Fitting a nanobody to a bacterial HEPN domain protein

How can one binder satisfy a surface that mixes greasy side chains with charges of both signs? This site on a bacterial HEPN domain-containing protein spans helices and loops, where hydrophobic groups need snug cover and charged ones need water or a polar partner. All structures and binding effects described here come from computation, not experiment.

Target sequence: MRKEVENWWMQAKKDLEAAEKNLKIGEYYLVAFLCQQAVEKALKALYIQKKRQSPGQTHPLTKLARDCGVQKKYTTFLRHLTSEYFLSRYPDATEDVPYMMYEEEDVKNYINQSKEVLDWVASRIEK

Starting nanobody: EVQLQASGGGLVQAGGSLRLSCAASGSVDSYLLAAWYRQSPGKERELVAKSIDGTPKYADSVKGRFTISNDAAKNTVDLQMNSLKPEDTAVYYCNALIEEYLYKEDDYVDVWGQGTQVTVSS

The two are predicted to dock like this:
Amino acid sequence: MRKEVENWWMQAKKDLEAAEKNLKIGEYYLVAFLCQQAVEKALKALYIQKKRQSPGQTHPLTKLARDCGVQKKYTTFLRHLTSEYFLSRYPDATEDVPYMMYEEEDVKNYINQSKEVLDWVASRIEK
Amino acid sequence: EVQLQASGGGLVQAGGSLRLSCAASGSVDSYLLAAWYRQSPGKERELVAKSIDGTPKYADSVKGRFTISNDAAKNTVDLQMNSLKPEDTAVYYCNALIEEYLYKEDDYVDVWGQGTQVTVSS
Repeated sequence: MRKEVENWWMQAKKDLEAAEKNLKIGEYYLVAFLCQQAVEKALKALYIQKKRQSPGQTHPLTKLARDCGVQKKYTTFLRHLTSEYFLSRYPDATEDVPYMMYEEEDVKNYINQSKEVLDWVASRIEK
Repeated sequence: EVQLQASGGGLVQAGGSLRLSCAASGSVDSYLLAAWYRQSPGKERELVAKSIDGTPKYADSVKGRFTISNDAAKNTVDLQMNSLKPEDTAVYYCNALIEEYLYKEDDYVDVWGQGTQVTVSS
């Protein structure tokens, strides 16, 4: 595994681990953000390994996943993570409001599907 | 270039209703994210409602009173506001993440509408 690819892949796994920790303490907006970060970094790692070049300056998560060959069944999940990234760029007025717009079930689903995508990437990134 | 035009604001008495509409100009294939924000005088902007791929979520202060919806046929994102209170007085802004029709799929544009004033009198 190339050093650049290894660094992205290691960061992806750390972000998913952090998402799980934040679920335990009820910081649901951090779970959503970290799941998006984990999936993006995992797919960037795989993209660079397969194509030997960066995916570019702006590469929507759904396009990145398609270019990596991720199954279409994850398209809705990836669209949701893309929206979470864009929402995080516009700070909310109060610290309490961001987490009030998330429910535990929603972020548990983000974690579960993020794990599935990272497991899929793990099986391919070592080839 | 896609632009959003917000409309439907105005003056209403407490307990009344208003429907805000946010119309996209240009070629729009789909809405991935639709959101409504508001900003009261002297306060920072706050997220009021969001719809991710058609699934709505609301701030606690408006839950049960406000409804966000998309009308794909009209390319609008609407905010129905019922049981309005004086504290709902604000400039309301719509934001959308839009997939452009004539470009490659997964190429999203982040667009903001101009604000529309809502004033709720007691």

Numbering is sequential along each chain, not by an antibody scheme. At the outset, the binder's CDR loops lie mainly on the target helix carrying Arg79, His80, Phe86 and Leu87, while its framework meets the loop from Tyr90 onward. Each trial is compared with the parent, the best design up to that point.

1. Q: For predicted binding, is I52F/D110V an upgrade or a downgrade? A: A downgrade. In the parent, CDR2's Ile52 rests on the target's His80 and Ser83, while CDR3's Asp110 touches its Phe86 and hydrogen-bonds to its Tyr90. The variant cannot be placed with confidence. A ring may fit poorly where isoleucine sat, and valine cannot make that hydrogen bond; either could be responsible.

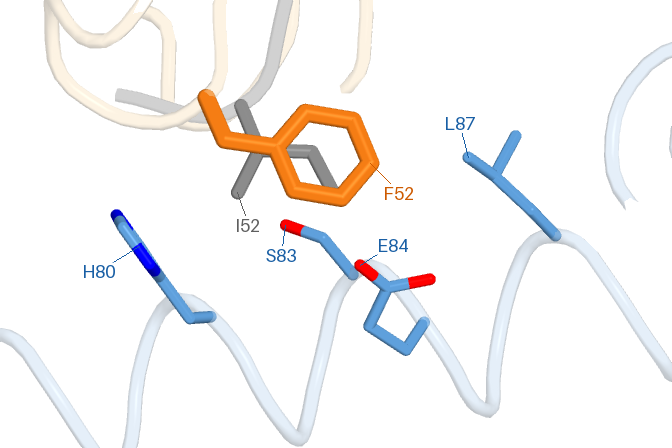
I52F beside target His80, Ser83, Glu84 and Leu87, with the old side chain gray, the new one orange and target residues blue. Dashes in these pictures mark polar contacts in a single prediction; a bond that most other predictions lack is treated as absent in the text.

2. Q: Would Y108L/D110E be expected to bind weaker than the parent, or stronger? A: Stronger, most likely. In CDR3, Leu108 keeps the tyrosine's packing on target Pro60 and Thr82 but loses its hydrogen bond to Arg79. Glu110 stays on the target's Phe86 and trades the Tyr90 hydrogen bond for a salt bridge to Arg89, plausibly through its longer reach. In the framework, Tyr37 now packs on target Tyr90, while Trp112 stops hydrogen-bonding to it. This variant becomes the parent.

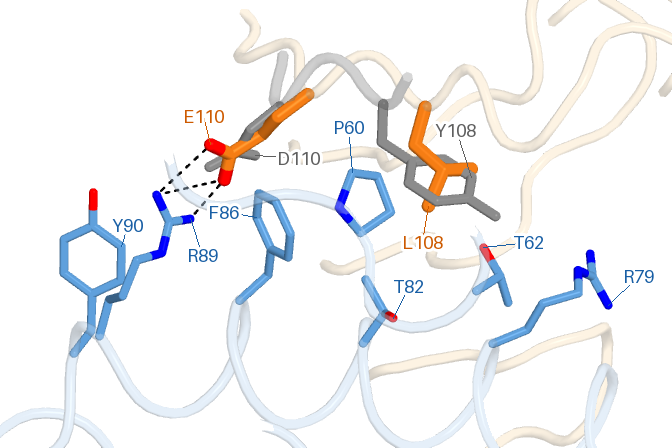
Y108L/D110E with target Pro60, Arg79, Thr82, Phe86, Arg89 and Tyr90.

3. Q: Would D53S/D106M be a gain or a loss for modelled binding? A: A large loss. The parent's Asp53, in CDR2, hydrogen-bonds to target His80 and pairs with Arg79; its Asp106, in CDR3, pairs with target Arg66. Both swaps remove an acid from basic surroundings, which may explain why no reliable pose emerges.

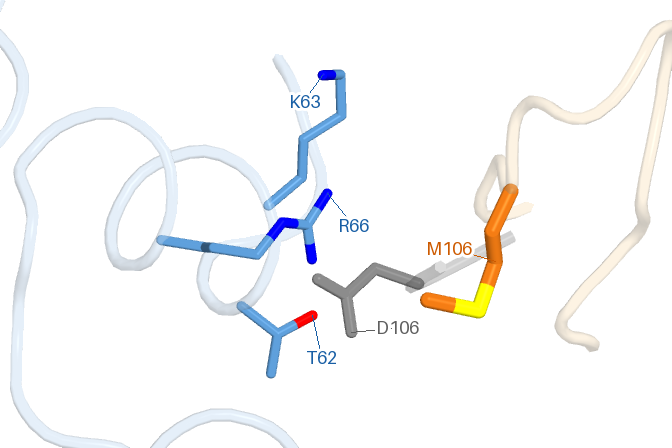
D106M laid onto the parent's pose, near target Thr62, Lys63 and Arg66.

4. Q: Is I52H/E110F a predicted upgrade or downgrade? A: A steep downgrade. Binder Ile52 nestles against target His80, Ser83 and Leu87, and histidine puts a flat, polar ring in its place. Phenylalanine at 110 cannot keep the salt bridge to the target's Arg89. With the variant's position uncertain, the two effects cannot be separated.

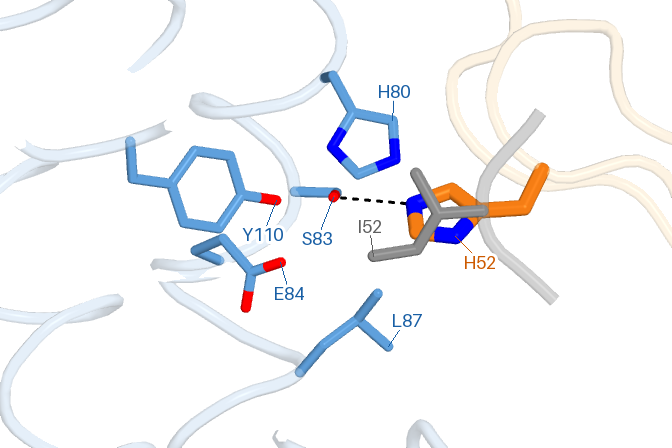
I52H among target His80, Ser83, Glu84, Leu87 and Tyr110.

5. Q: Should L33I/E105D bind weaker or stronger in the model? A: Much weaker, most likely, and no convincing complex is found. CDR1's Leu33 lies on target Ser83 and Leu87, whereas CDR3's Glu105 only grazes target Arg66. Branching closer to the backbone might spoil the fit at 33, but the contacts do not really explain so large a drop from such mild swaps.

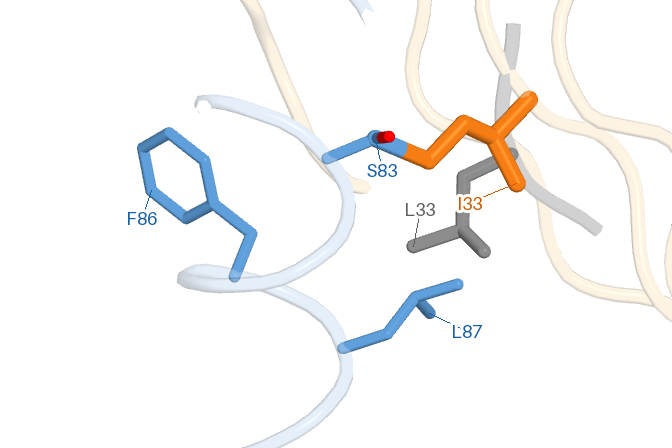
L33I next to target Ser83, Phe86 and Leu87.

6. Q: Is L97R/D106Y a computed gain or loss for binding? A: A heavy loss. In the parent's CDR3, Leu97 covers target Phe86 and Asp106 pairs with target Arg66. The swaps bring a charge to a greasy contact and take one from a salt bridge. Either could be why the variant has no dependable pose.

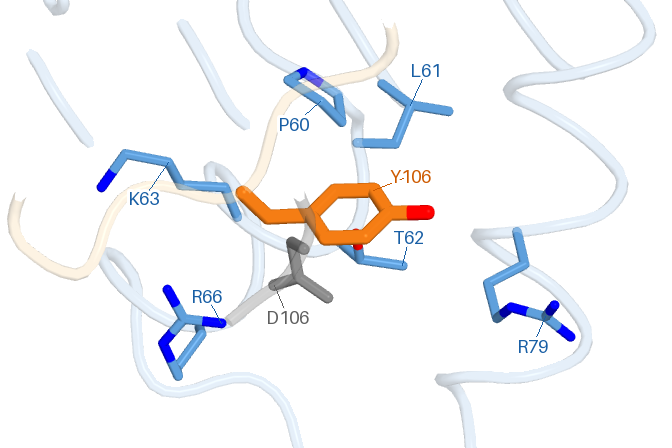
D106Y overlaid on the parent's pose, with target Thr62, Lys63, Arg66 and Arg79.

7. Q: For predicted binding, is D53K/E110N an upgrade or a downgrade? A: A major downgrade. Lysine puts a positive charge where binder Asp53 met target His80 and Arg79, and neutral asparagine cannot replace the salt bridge from Glu110 to target Arg89. The model finds no trustworthy placement, plausibly because this basic stretch of helix is less well complemented.

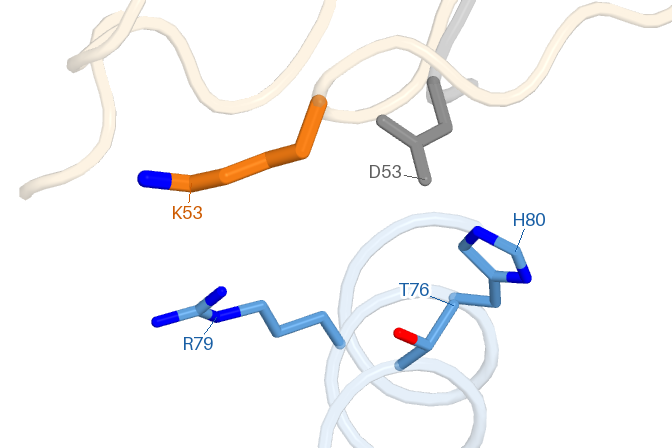
D53K facing target Thr76, Arg79 and His80.

8. Q: Would L32I/K57R be expected to bind weaker or stronger? A: Stronger, most likely. CDR1's Ile32 packs on target Arg79 as leucine did. CDR2's Arg57 keeps the lysine's contact with target Met101 and salt bridge to target Asp106, but packs on Glu103 instead of pairing with it. In the framework, Glu46 gains contact with target Pro91 and Ser61 hydrogen-bonds to the Ala93 backbone. Against that, binder Asp60 approaches the like charge of target Asp96, and binder Asp53 loses its Arg79 salt bridge. A better seat on the target's loop may outweigh these costs, and both swaps enter the parent.

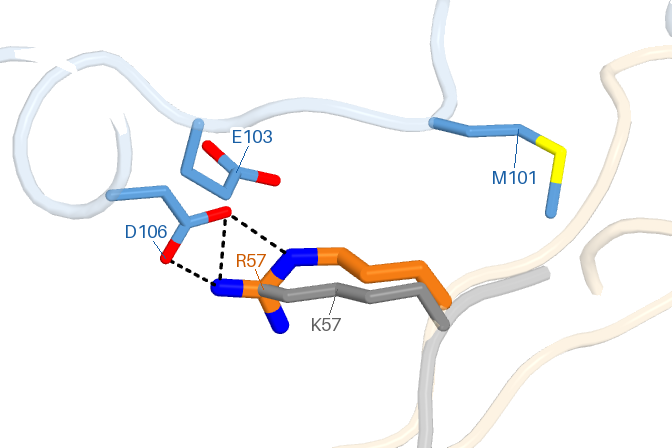
K57R with target Met101, Glu103 and Asp106.

9. Q: Would K104Y/E110F be a gain or a loss for modelled binding? A: A loss. CDR3's Lys104 only brushes target Arg66, and tyrosine there makes no lasting contact. Phe110 packs on target Phe86 and Tyr90 but gives up the Arg89 salt bridge. Binder Tyr37 also leaves target Tyr90, and binder Glu46 leaves Pro91 and Ala93. The new aromatic packing apparently does not repay these losses.

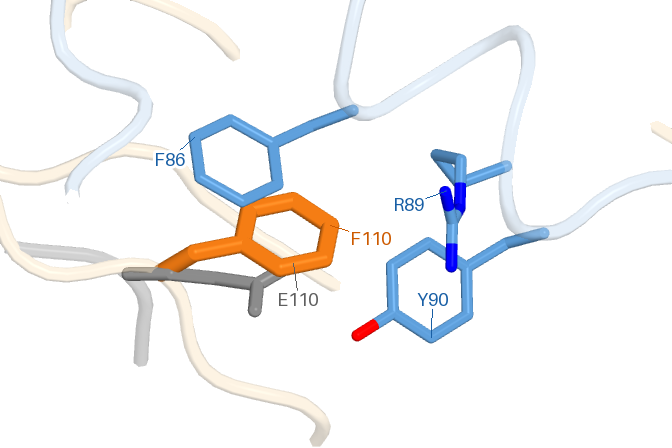
E110F beside target Phe86, Arg89 and Tyr90.

10. Q: Is I52Y/D53R a predicted upgrade or downgrade? A: A severe downgrade, with no credible pose. These CDR2 neighbours both touch target His80 in the parent, Ile52 by packing and Asp53 also by a hydrogen bond. Tyrosine may be the wrong shape for the first spot, and arginine may be repelled by the target's nearby Arg79.

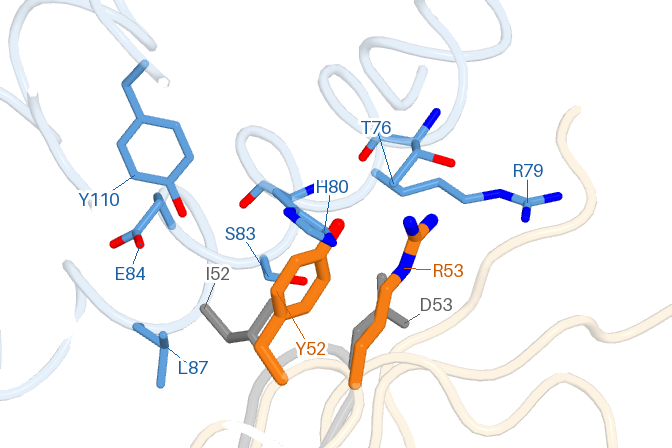
I52Y/D53R laid onto the parent's pose, near target Arg79, His80, Ser83 and Leu87.

11. Q: Should K50Y/I52V bind weaker or stronger in the model? A: Far weaker, most likely. CDR2's Lys50 lies across target Leu87 and Met101 and hydrogen-bonds to the Met101 backbone, a bond tyrosine may be unable to copy. Valine offers less cover than Ile52 for target His80 and Ser83. The variant's placement is unresolved, so neither swap can be singled out.

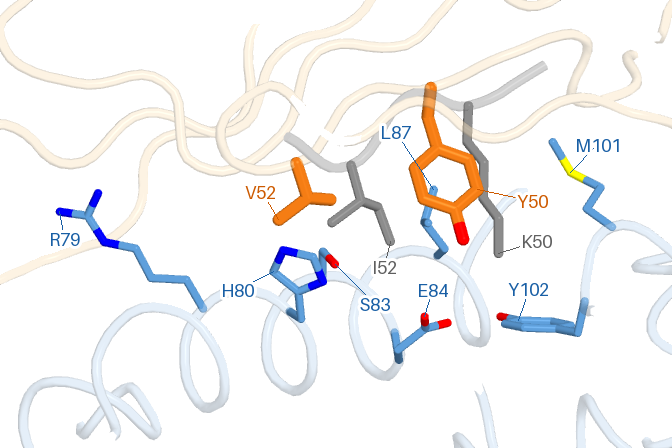
K50Y/I52V with target His80, Ser83, Leu87 and Met101.

12. Q: Is K50Y/L108F a computed gain or loss for binding? A: A large loss. Binder Tyr50 still packs on target Leu87 and Met101, but the backbone hydrogen bond is gone. Phe108 keeps target Thr82 and exchanges Arg79 for Pro60 and Thr62. Binder Arg57 also slips off target Glu103, and binder Leu97 off Thr82. Lysine's polar tip may matter, or the two rings may nudge their neighbours out of place.

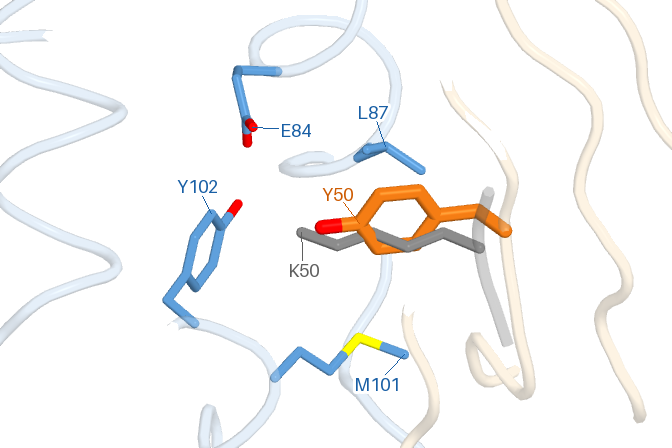
K50Y near target Glu84, Leu87, Met101 and Tyr102.

13. Q: For predicted binding, is I52F/D53N an upgrade or a downgrade? A: A sharp downgrade. Phenylalanine again replaces the binder isoleucine lying on target His80 and Ser83. Asparagine keeps the shape of Asp53 without its charge, which could weaken the hydrogen bond to His80. No firm pose results, and since I52F also featured in a losing trial earlier, asparagine's share is unclear.

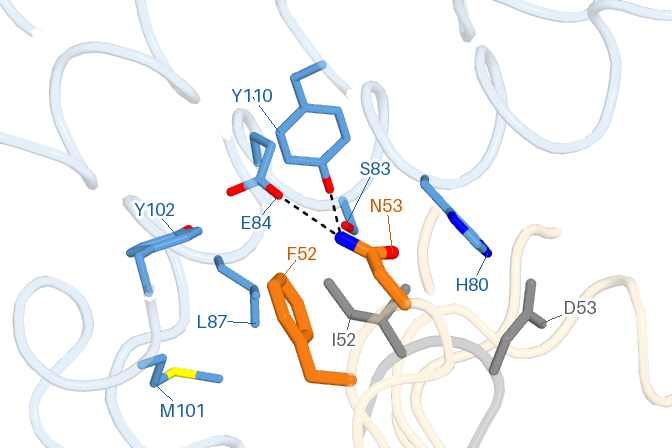
I52F/D53N among target His80, Ser83, Glu84 and Leu87.

14. Q: Would E99M/L108Y be expected to bind weaker or stronger? A: Much weaker, most likely, with the binding position left in doubt. In CDR3, Glu99 forms a salt bridge with target Arg79, and Leu108 packs on that arginine and Thr82. The starting design accommodated Tyr108, so suspicion leans toward methionine, which offers Arg79 no good polar partner.

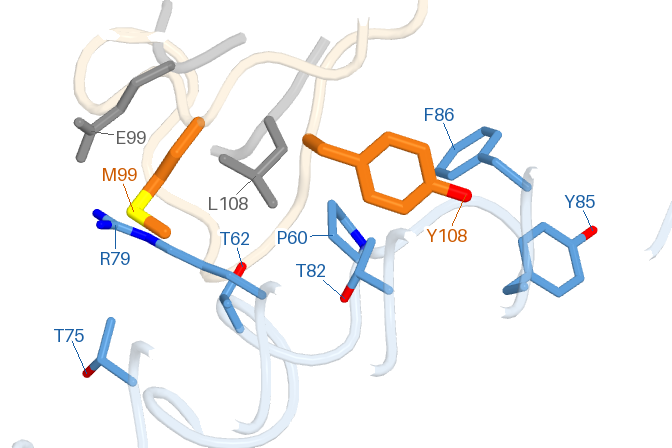
E99M/L108Y overlaid on the parent's pose, with target Pro60, Arg79, Thr82 and Phe86.

15. Q: Would L33V/R57V be a gain or a loss for modelled binding? A: A substantial loss. Binder Leu33 covers target Ser83 and Leu87, while binder Arg57 stretches over target Met101 and Glu103 to pair with Asp106. Valine is probably too short for either job and carries no charge. The variant cannot be reliably positioned.

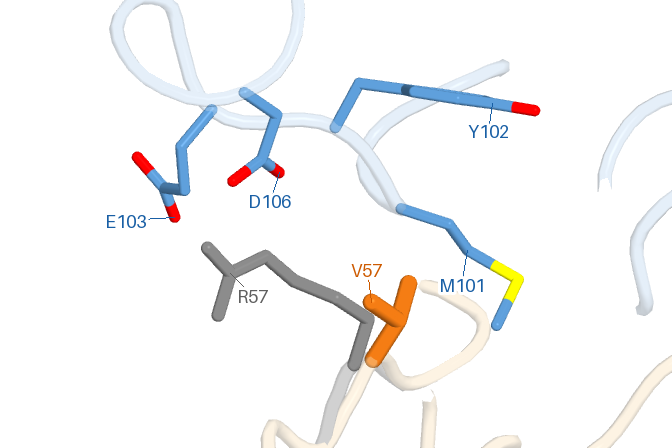
R57V laid onto the parent's pose, near target Met101, Tyr102, Glu103 and Asp106.

16. Q: Is E99Q/L102P a predicted upgrade or downgrade? A: An upgrade. Binder Gln99 replaces the salt bridge to target Arg79 with a hydrogen bond, suggesting that a neutral polar partner suffices. Position 102, also in CDR3, has no stable target contact as leucine or proline. Elsewhere, binder Glu44 gains packing on target Pro91, and binder Asp107 loses a salt bridge to Arg66. These contacts do not clearly explain the improvement, though proline might stiffen the loop. This becomes the parent.

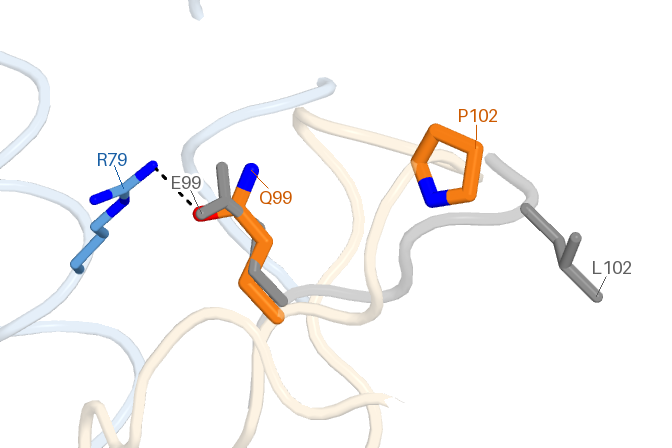
E99Q/L102P, shown with target Arg79.

17. Q: Should K50Y/D53H bind weaker or stronger in the model? A: Far weaker, most likely, and no believable pose appears. The swaps replace two CDR2 hydrogen-bonding residues with rings: Lys50, which holds the target's Met101 backbone, and Asp53, which holds its His80. Losing either bond could loosen the loop's grip.

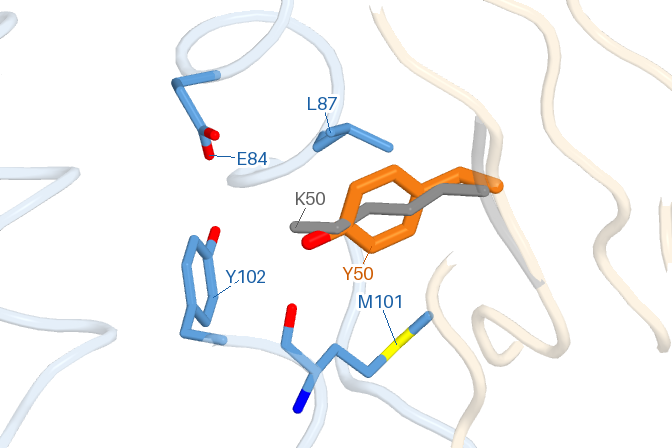
K50Y overlaid on the parent's pose, with target Glu84, Leu87, Met101 and Tyr102.

The best design overall comes from trial 16 and carries L32I/K57R/E99Q/L102P/Y108L/D110E. Its predicted binding is far better than that of the start, and its interface is modelled with confidence.

Final nanobody: EVQLQASGGGLVQAGGSLRLSCAASGSVDSYILAAWYRQSPGKERELVAKSIDGTPRYADSVKGRFTISNDAAKNTVDLQMNSLKPEDTAVYYCNALIQEYPYKEDDLVEVWGQGTQVTVSS

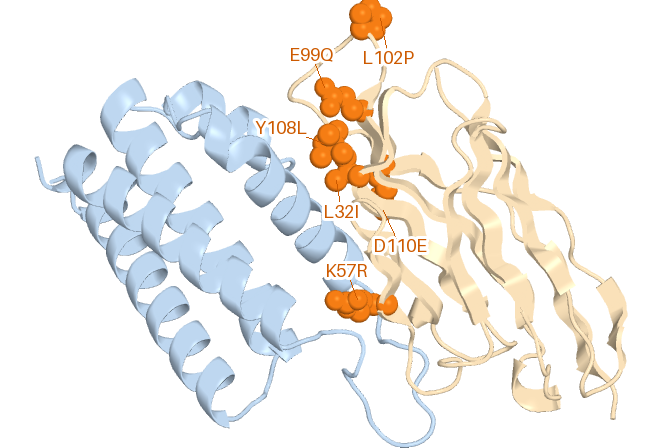
The final complex, with the target pale blue, the binder pale orange and side chains that differ from the start as orange spheres.

So what does this target want? Because swaps came in pairs, each preference is an inference. Along its central helix, the predictions favor aliphatic binder side chains: Ile32 on Arg79, Leu33 on Ser83 and Leu87, Ile52 on His80 and Ser83, Leu97 on Phe86, and Leu108 on Pro60, Arg79 and Thr82.

Around these, they favor acids at binder positions 53, 106 and 110, facing target His80, Arg66 and Arg89, and a hydrogen-bonding partner such as Gln99 for Arg79, paired here with Pro102. They favor long, basic side chains in CDR2, with Lys50 reaching the target's Met101 backbone and Arg57 its Asp106. The framework also carries the modelled interface, through Tyr37, Trp112 and residues 44 to 47, 60 and 61 along the target's loop from Tyr90 to Met101.

The predictions argue against rings at binder positions 50 and 52, valine at 52 or 57, isoleucine or valine at 33, a charge at 97, and giving up the acids at 53, 106 or 110.